The target is a FeoA domain-containing ferrous iron transporter protein from Chloroflexota.

Target sequence: MTPPESGKIPASLRRAIETAPQQPLDAIVRVRSADDETQSRLEAAGLTVRYRLNLVPQFVVTGPGQALLSLADAEWLVGVEVDRSVHTWQ

Starting nanobody (both chains are numbered sequentially): QVQLQESGGGLVQPGGSLTLSCAASGYTSGIKAMGWFRQAPGKENEGVAAISTSGGYTTYADSVKGRFTISRDNAKDTVYLRMNSLKPEDTAIYYCASQTVERRTGVAIRYWGQGTQVTVSS

This is the structural model for those sequences.
Amino acid sequence: MTPPESGKIPASLRRAIETAPQQPLDAIVRVRSADDETQSRLEAAGLTVRYRLNLVPQFVVTGPGQALLSLADAEWLVGVEVDRSVHTWQ
Amino acid sequence: QVQLQESGGGLVQPGGSLTLSCAASGYTSGIKAMGWFRQAPGKENEGVAAISTSGGYTTYADSVKGRFTISRDNAKDTVYLRMNSLKPEDTAIYYCASQTVERRTGVAIRYWGQGTQVTVSS
């Protein structure tokens, strides 16, 4: 029996979150519209929005991975990936 | 500070093709998305296509979907807009835009190029 298909959260990311659900991570969240309501829904799920893009409909968030899983079936969610762009030059 | 330089505009007949290029320079490591807007005489700016730096995800205006393709050369900080099946209503000044996020503050800043004219007429 396979779990319900999300498609929006890659299987490898889902497995990583399930291993450490409270571990904070940085993620790019692709959405249908990058509006204030969507931002509020992300925040209500326990994520902190680091920034919003409007050239492409995306938010960059930080928070526990289980908060991302809680959104897996939201109709306004298009996809999620880990944000590697937080790497800093030191 | 990001500088954007467009090229590739010109005059083309209906049904024809053009490819626009936009090269970014300066603080390019902060660029999170690049894209194209257009402005026809007497009209407001219209978003045409955009591509994200991470993952290469694209978005298109409905009026160009299936005819225009945006792509990015990650090695050169350059985006391209391939425009096929051009129509007179595609006539506009096309502007490249970037959305850059300042690392320290998280503030998203949009930078614009100077624009390149595309004219579709018989």

All structures and binding effects here are computed; none are measured.

## Mutant 1

Problem: Determine whether predicted binding rises after three binder substitutions: Y to F at position 57, T to Y at 59 and Q to E at 99.

Solution: Yes, it rises, and this mutant becomes the parent sequence. In CDR2, F57 still rests against target R30 but trades a hydrogen bond to target E81 for packing. Y59 covers target V56 and P57, where threonine only grazed the surface. In CDR3, E99 keeps the hydrogen bonds to the backbone of target N54 and L55. Better coverage of this loop may help, though the substitutions share the credit.

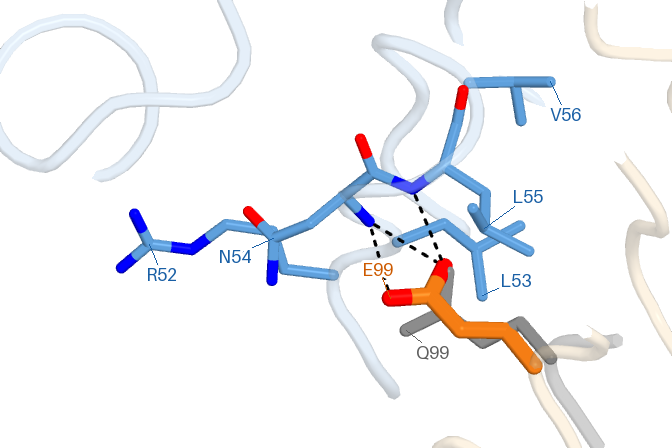
Q to E at position 99 beside target L53, N54 and L55, with the old side chain gray, the new one orange and target residues blue. Each close-up shows one of several predicted models, with close polar atoms joined by dashes; the text follows the consensus of the predictions, so the two can differ.

## Mutant 2

Problem: Are G to S at position 35 and S to R at 54 a predicted upgrade or downgrade?

Solution: Neither; a sideways move, so the parent sequence stays. S35 in CDR1 settles against target L55. R54 in CDR2 forms a salt bridge with target D26 but approaches the positive target R50, so attraction and repulsion may cancel.

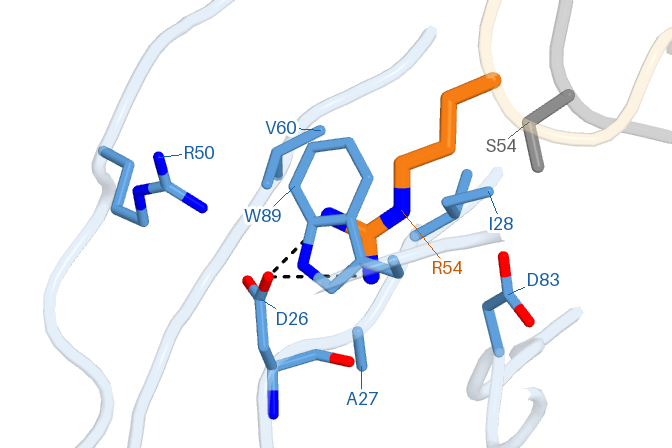
S to R at position 54 near target D26, I28 and R50.

## Mutant 3

Problem: Evaluate Y to N at position 59 with V to M at 101: better, worse or equivalent in the model?

Solution: A much worse binder. N59 hydrogen-bonds to the backbone of target L55 but gives up target P57, while M101 in CDR3 meets target Y51 as valine did. The lost aromatic cover is a plausible cause.

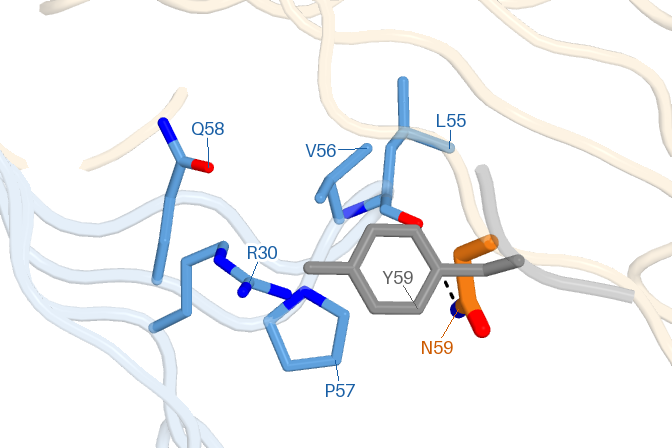
Y to N at position 59 near target L55, V56 and P57.

## Mutant 4

Problem: With I to Y at position 31, is the binder predicted to become less sticky?

Solution: Yes, far less sticky. I31 in CDR1 lies against target W89, and the mutant has no reliable bound structure. Tyrosine may be too bulky here.

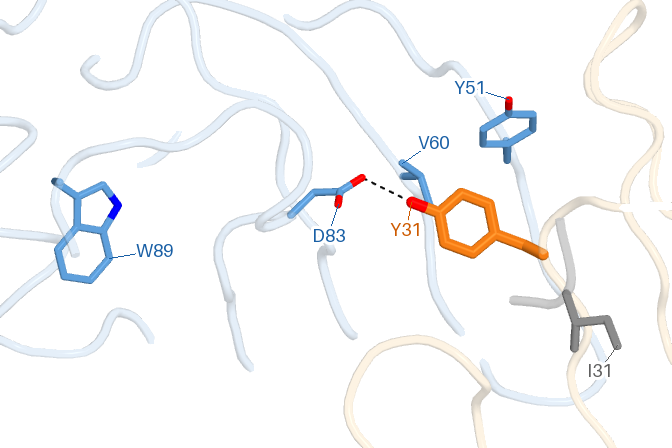
I to Y at position 31 near target Y51 and W89.

## Mutant 5

Problem: Would S to L at position 29, K to Q at 32 and A to L at 33 disrupt modelled binding?

Solution: Yes, severely. In the parent's CDR1, S29 only brushes the target, K32 leans on target Y51 and L53, and A33 fits against target L55 and V56. Leucine could crowd that last spot, but with no dependable placement for the mutant, this is a guess.

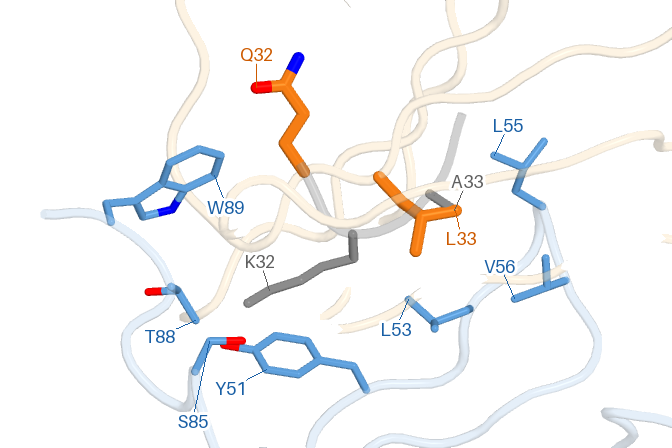
A to L at position 33 and K to Q at 32, near target Y51, L53, L55 and V56.

## Mutant 6

Problem: What would you expect from S to P at position 29, S to T at 98 and E to L at 99?

Solution: Expect much weaker binding, with no trustworthy arrangement of the complex. Both serines are marginal contacts, whereas E99 hydrogen-bonds to the target backbone. A leucine side chain cannot do that, although proline could also distort CDR1.

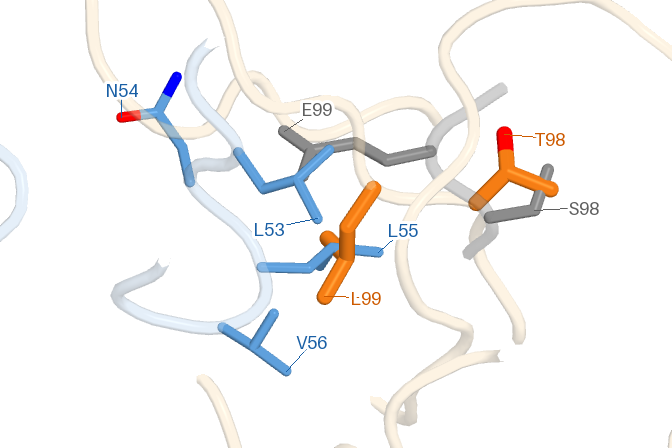
E to L at position 99 and S to T at 98, laid onto the parent's pose near target N54 and L55.

## Mutant 7

Problem: Determine whether predicted binding rises after T to S at position 53, F to Y at 57 and Y to F at 59.

Solution: No, it falls. S53 loses a faint touch on target W89, and Y57 regains its hydrogen bond to target E81. F59 no longer sits on target V56 and P57, hinting that tyrosine's hydroxyl helps seat the ring.

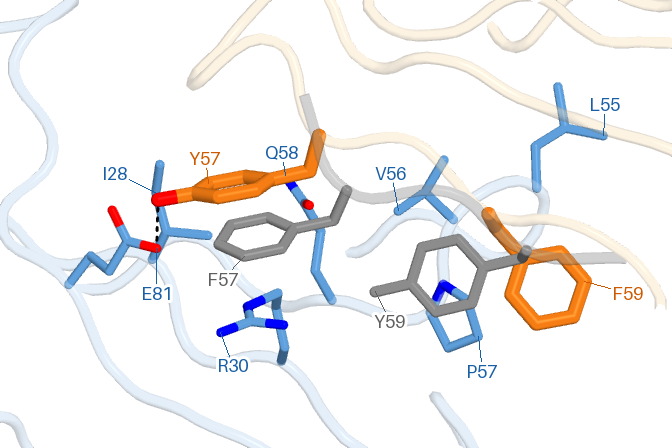
F to Y at position 57 and Y to F at 59, near target R30, V56, P57 and E81.

## Mutant 8

Problem: Are G to D at position 55 and R to E at 103 a predicted upgrade or downgrade?

Solution: An upgrade, and the new parent sequence. Where glycine made no lasting contact, D55 in CDR2 forms a salt bridge with target R30, hydrogen-bonds to target Q58 and touches target I28. Binder S52 also bonds to target Q58. These gains seem to outweigh the nearby negative charge of target E81. E103 in CDR3 makes no stable contact, but its charge reversal could contribute.

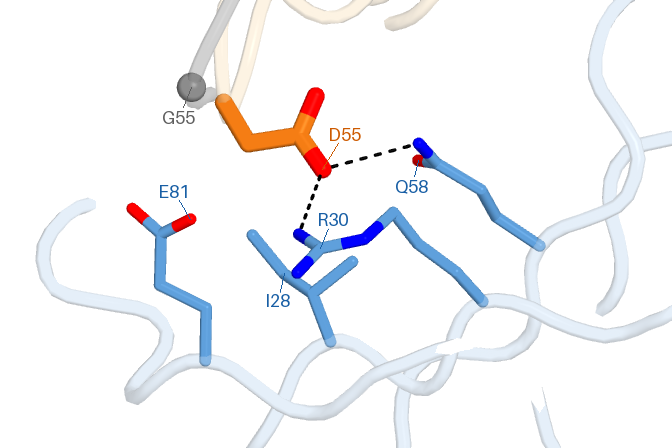
G to D at position 55 among target I28, R30, Q58 and E81.

## Mutant 9

Problem: Evaluate A to K at position 50 with I to N at 51: better, worse or equivalent in the model?

Solution: A worse binder. In CDR2, K50 replaces alanine's nonpolar contact with target L55 by a hydrogen bond to its backbone, while position 51 still just skims target V56. Burying a charge beside leucine may be costly.

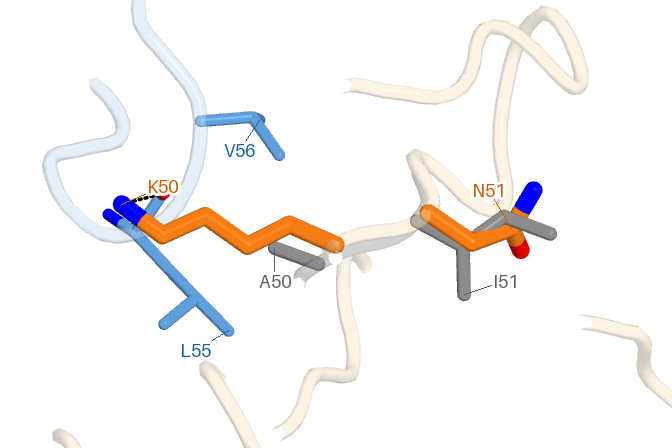
A to K at position 50 and I to N at 51, near target L55 and V56.

## Mutant 10

Problem: With E to Q at position 99, is the binder predicted to become less sticky?

Solution: Yes, less sticky. Q99 keeps both backbone hydrogen bonds and swaps packing on target N54 for another hydrogen bond, so the contacts do not readily explain the loss. This lone reversal does support glutamate, perhaps because its charge strengthens the backbone bonds.

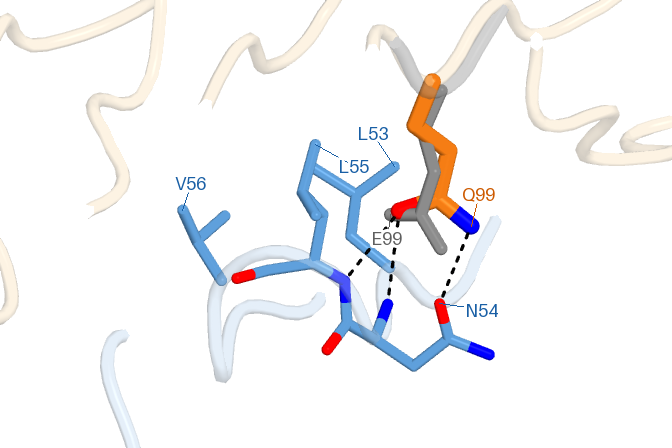
E to Q at position 99 beside target L53, N54 and L55.

## Mutant 11

Problem: Would S to T at position 52 and V to I at 101 disrupt modelled binding?

Solution: Yes, badly. I101 adds contact with target L53 and T52 meets target V56, but binder positions 52 and 55 both lose their hydrogen bonds to target Q58. Binder A33 and E99 lose some packing too, suggesting that two extra methyl groups unsettle a close fit.

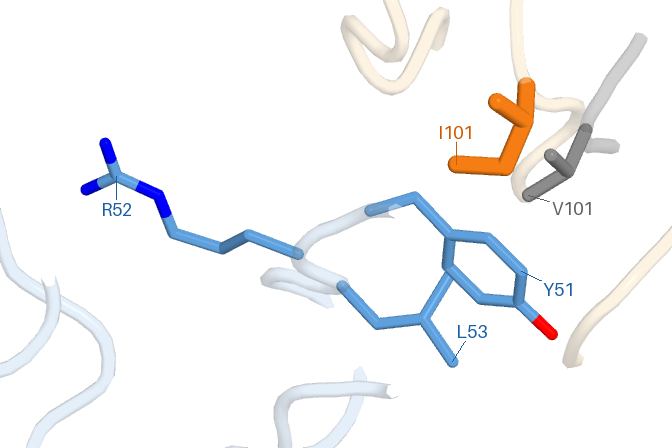
V to I at position 101 near target Y51 and L53.

## Mutant 12

Problem: What would you expect from A to S at position 108?

Solution: Expect roughly unchanged binding; the parent sequence stays. This CDR3 alanine scarcely reaches target R52 and L53, and serine makes no persistent contact, so little seems to be at stake.

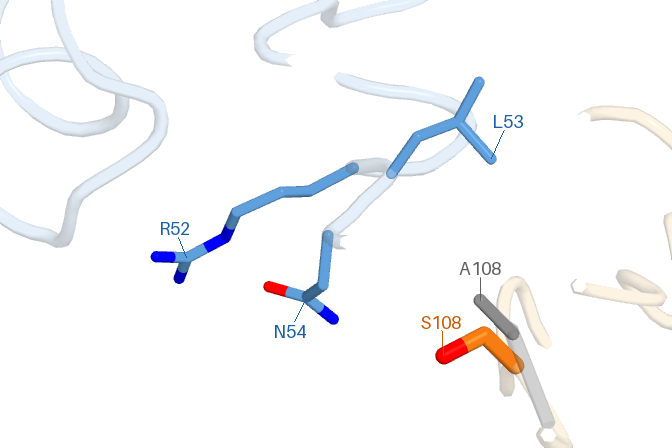
A to S at position 108 near target R52 and L53.

## Mutant 13

Problem: Determine whether predicted binding rises after G to P at position 35, S to Y at 52 and S to I at 54.

Solution: No, it falls sharply, and the binder cannot be placed reliably. Tyrosine may not fit where S52 bonds to target Q58, or proline may strain the binder's strand. The effect of isoleucine, at a position facing target I28, cannot be separated out.

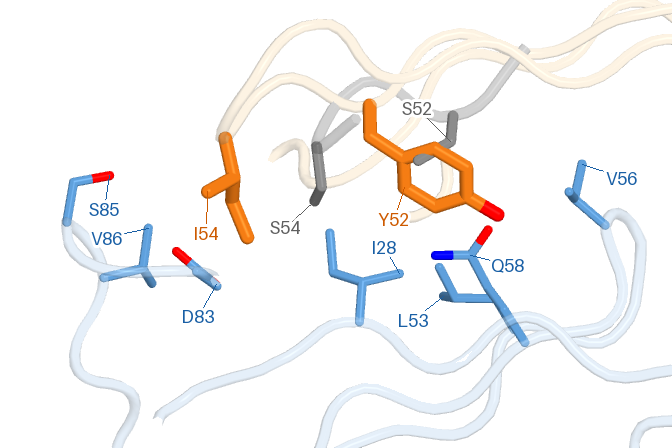
S to Y at position 52 and S to I at 54, near target I28, V56 and Q58.

## Mutant 14

Problem: Is S to Y at position 54 a predicted upgrade or downgrade?

Solution: A downgrade. Y54 keeps the contact with target I28 and extends to target V60 and D83. More contact does not help here, possibly because the ring shields the charged aspartate from water.

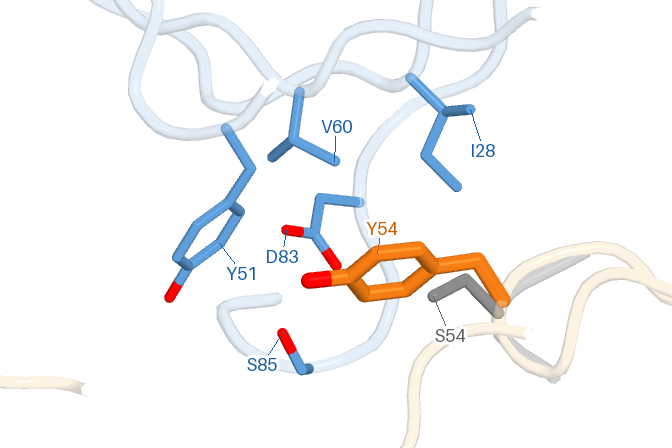
S to Y at position 54 near target I28, V60 and D83.

## Mutant 15

Problem: Evaluate V to Y at position 101 with R to Y at 110: better, worse or equivalent in the model?

Solution: A far worse binder. Y101 stays on target Y51 and hydrogen-bonds to the backbone of target R52. Y110 in CDR3 bonds to target N54, which arginine hardly reached. These gains do not explain the drop, though two large rings might strain CDR3.

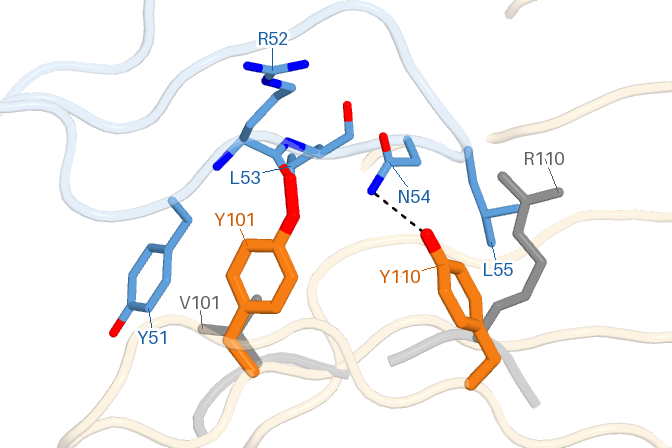
V to Y at position 101 and R to Y at 110, near target Y51, R52 and N54.

## Mutant 16

Problem: With Y to T at position 59, E to Q at 99 and R to L at 110, is the binder predicted to become less sticky?

Solution: Yes, much less sticky. L110 gains contact with target L55, but T59 gives up the packing on target V56 and P57, and tyrosine's hydrogen bond to target Q58 goes too. Binder D55 also releases target Q58. These losses probably compound the cost of Q99, already unfavorable alone.

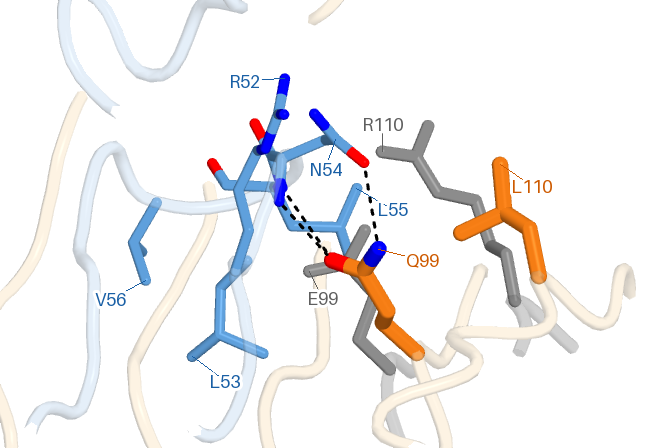
E to Q at position 99 and R to L at 110, near target N54 and L55.

## Mutant 17

Problem: Would S to L at position 54 disrupt modelled binding?

Solution: No, it enhances binding, and this mutant becomes the parent sequence. Like serine, L54 contacts target I28, but it offers a nonpolar surface that probably suits isoleucine better, without tyrosine's reach toward target D83. Binder E103 also gains a salt bridge with target R50.

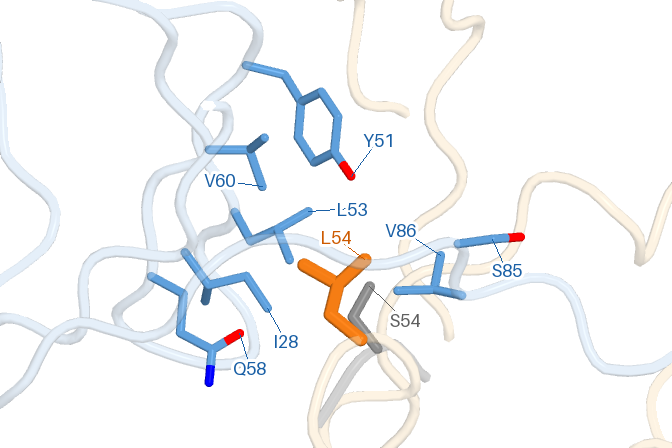
S to L at position 54 near target I28, Y51 and V60.

## Mutant 18

Problem: What would you expect from L to H at position 54, F to Y at 57 and V to I at 101?

Solution: Expect weaker binding. H54 adds a hydrogen bond to target Y51, Y57 stays on target R30, and I101 reaches target L53. Binder E103, however, loses its salt bridge. That loss and a more polar neighbor for target I28 may outweigh the gains.

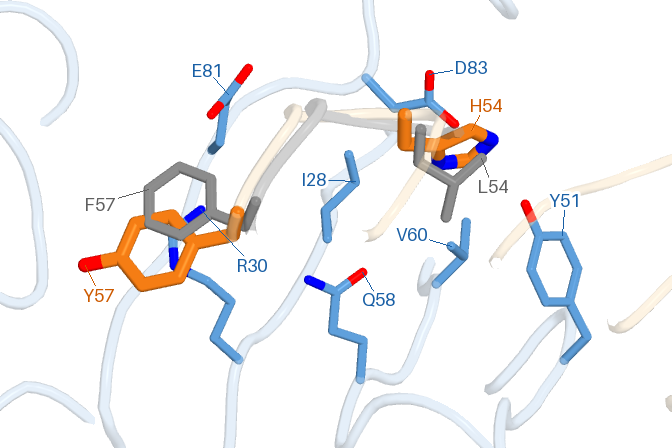
L to H at position 54 and F to Y at 57, near target I28, R30 and Y51.

## Mutant 19

Problem: Determine whether predicted binding rises after Y to H at position 59, A to V at 97 and S to T at 98.

Solution: No, it falls. V97 and T98 in CDR3 meet target L55 much as before. H59 keeps target P57 but loses target V56 and the hydrogen bond to target Q58, making it the likeliest cause.

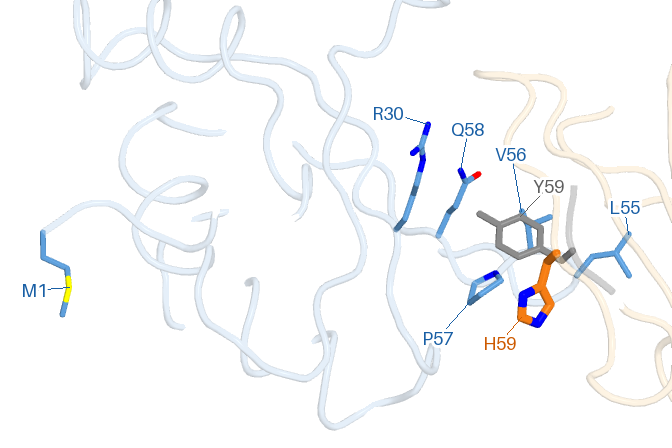
Y to H at position 59 near target V56, P57 and Q58.

## What the target wants

Mutant 17 is the best design, with a confidently modelled interface and far better predicted binding than the start. It carries L54, D55, F57, Y59, E99 and E103.

Final sequence: QVQLQESGGGLVQPGGSLTLSCAASGYTSGIKAMGWFRQAPGKENEGVAAISTLDGFTYYADSVKGRFTISRDNAKDTVYLRMNSLKPEDTAIYYCASETVEERTGVAIRYWGQGTQVTVSS

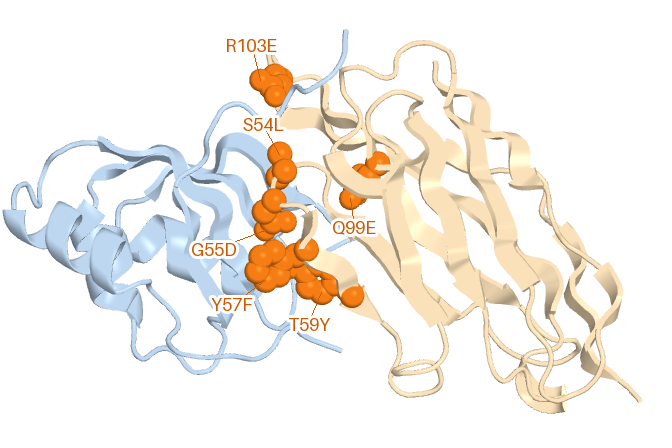
The final complex, with the target pale blue, the binder pale orange and side chains changed from the start as orange spheres.

The predictions favor a close fit around the target loop from N54 to P57. Binder A33, F37 and A97 give target L55 nonpolar company, E99 hydrogen-bonds to the loop's backbone, and Y59 covers target V56 and P57. Glutamate beats glutamine at 99, and every mutant replacing Y59 does worse, though always alongside other substitutions.

On the target's strands, the models favor a medium-sized nonpolar side chain at binder position 54 for target I28, and small polar S52 for target Q58. Binder K32 and V101 rest on target Y51, and F57 on target R30. Acidic residues at 55 and 103, introduced together, pair with target R30 and R50.

The predictions argue against tyrosine at binder positions 31 and 54 and, less directly, against enlarging 33, 50, 52 or 101. Extra hydrogen bonds often fail to help, especially when existing packing or salt bridges are lost.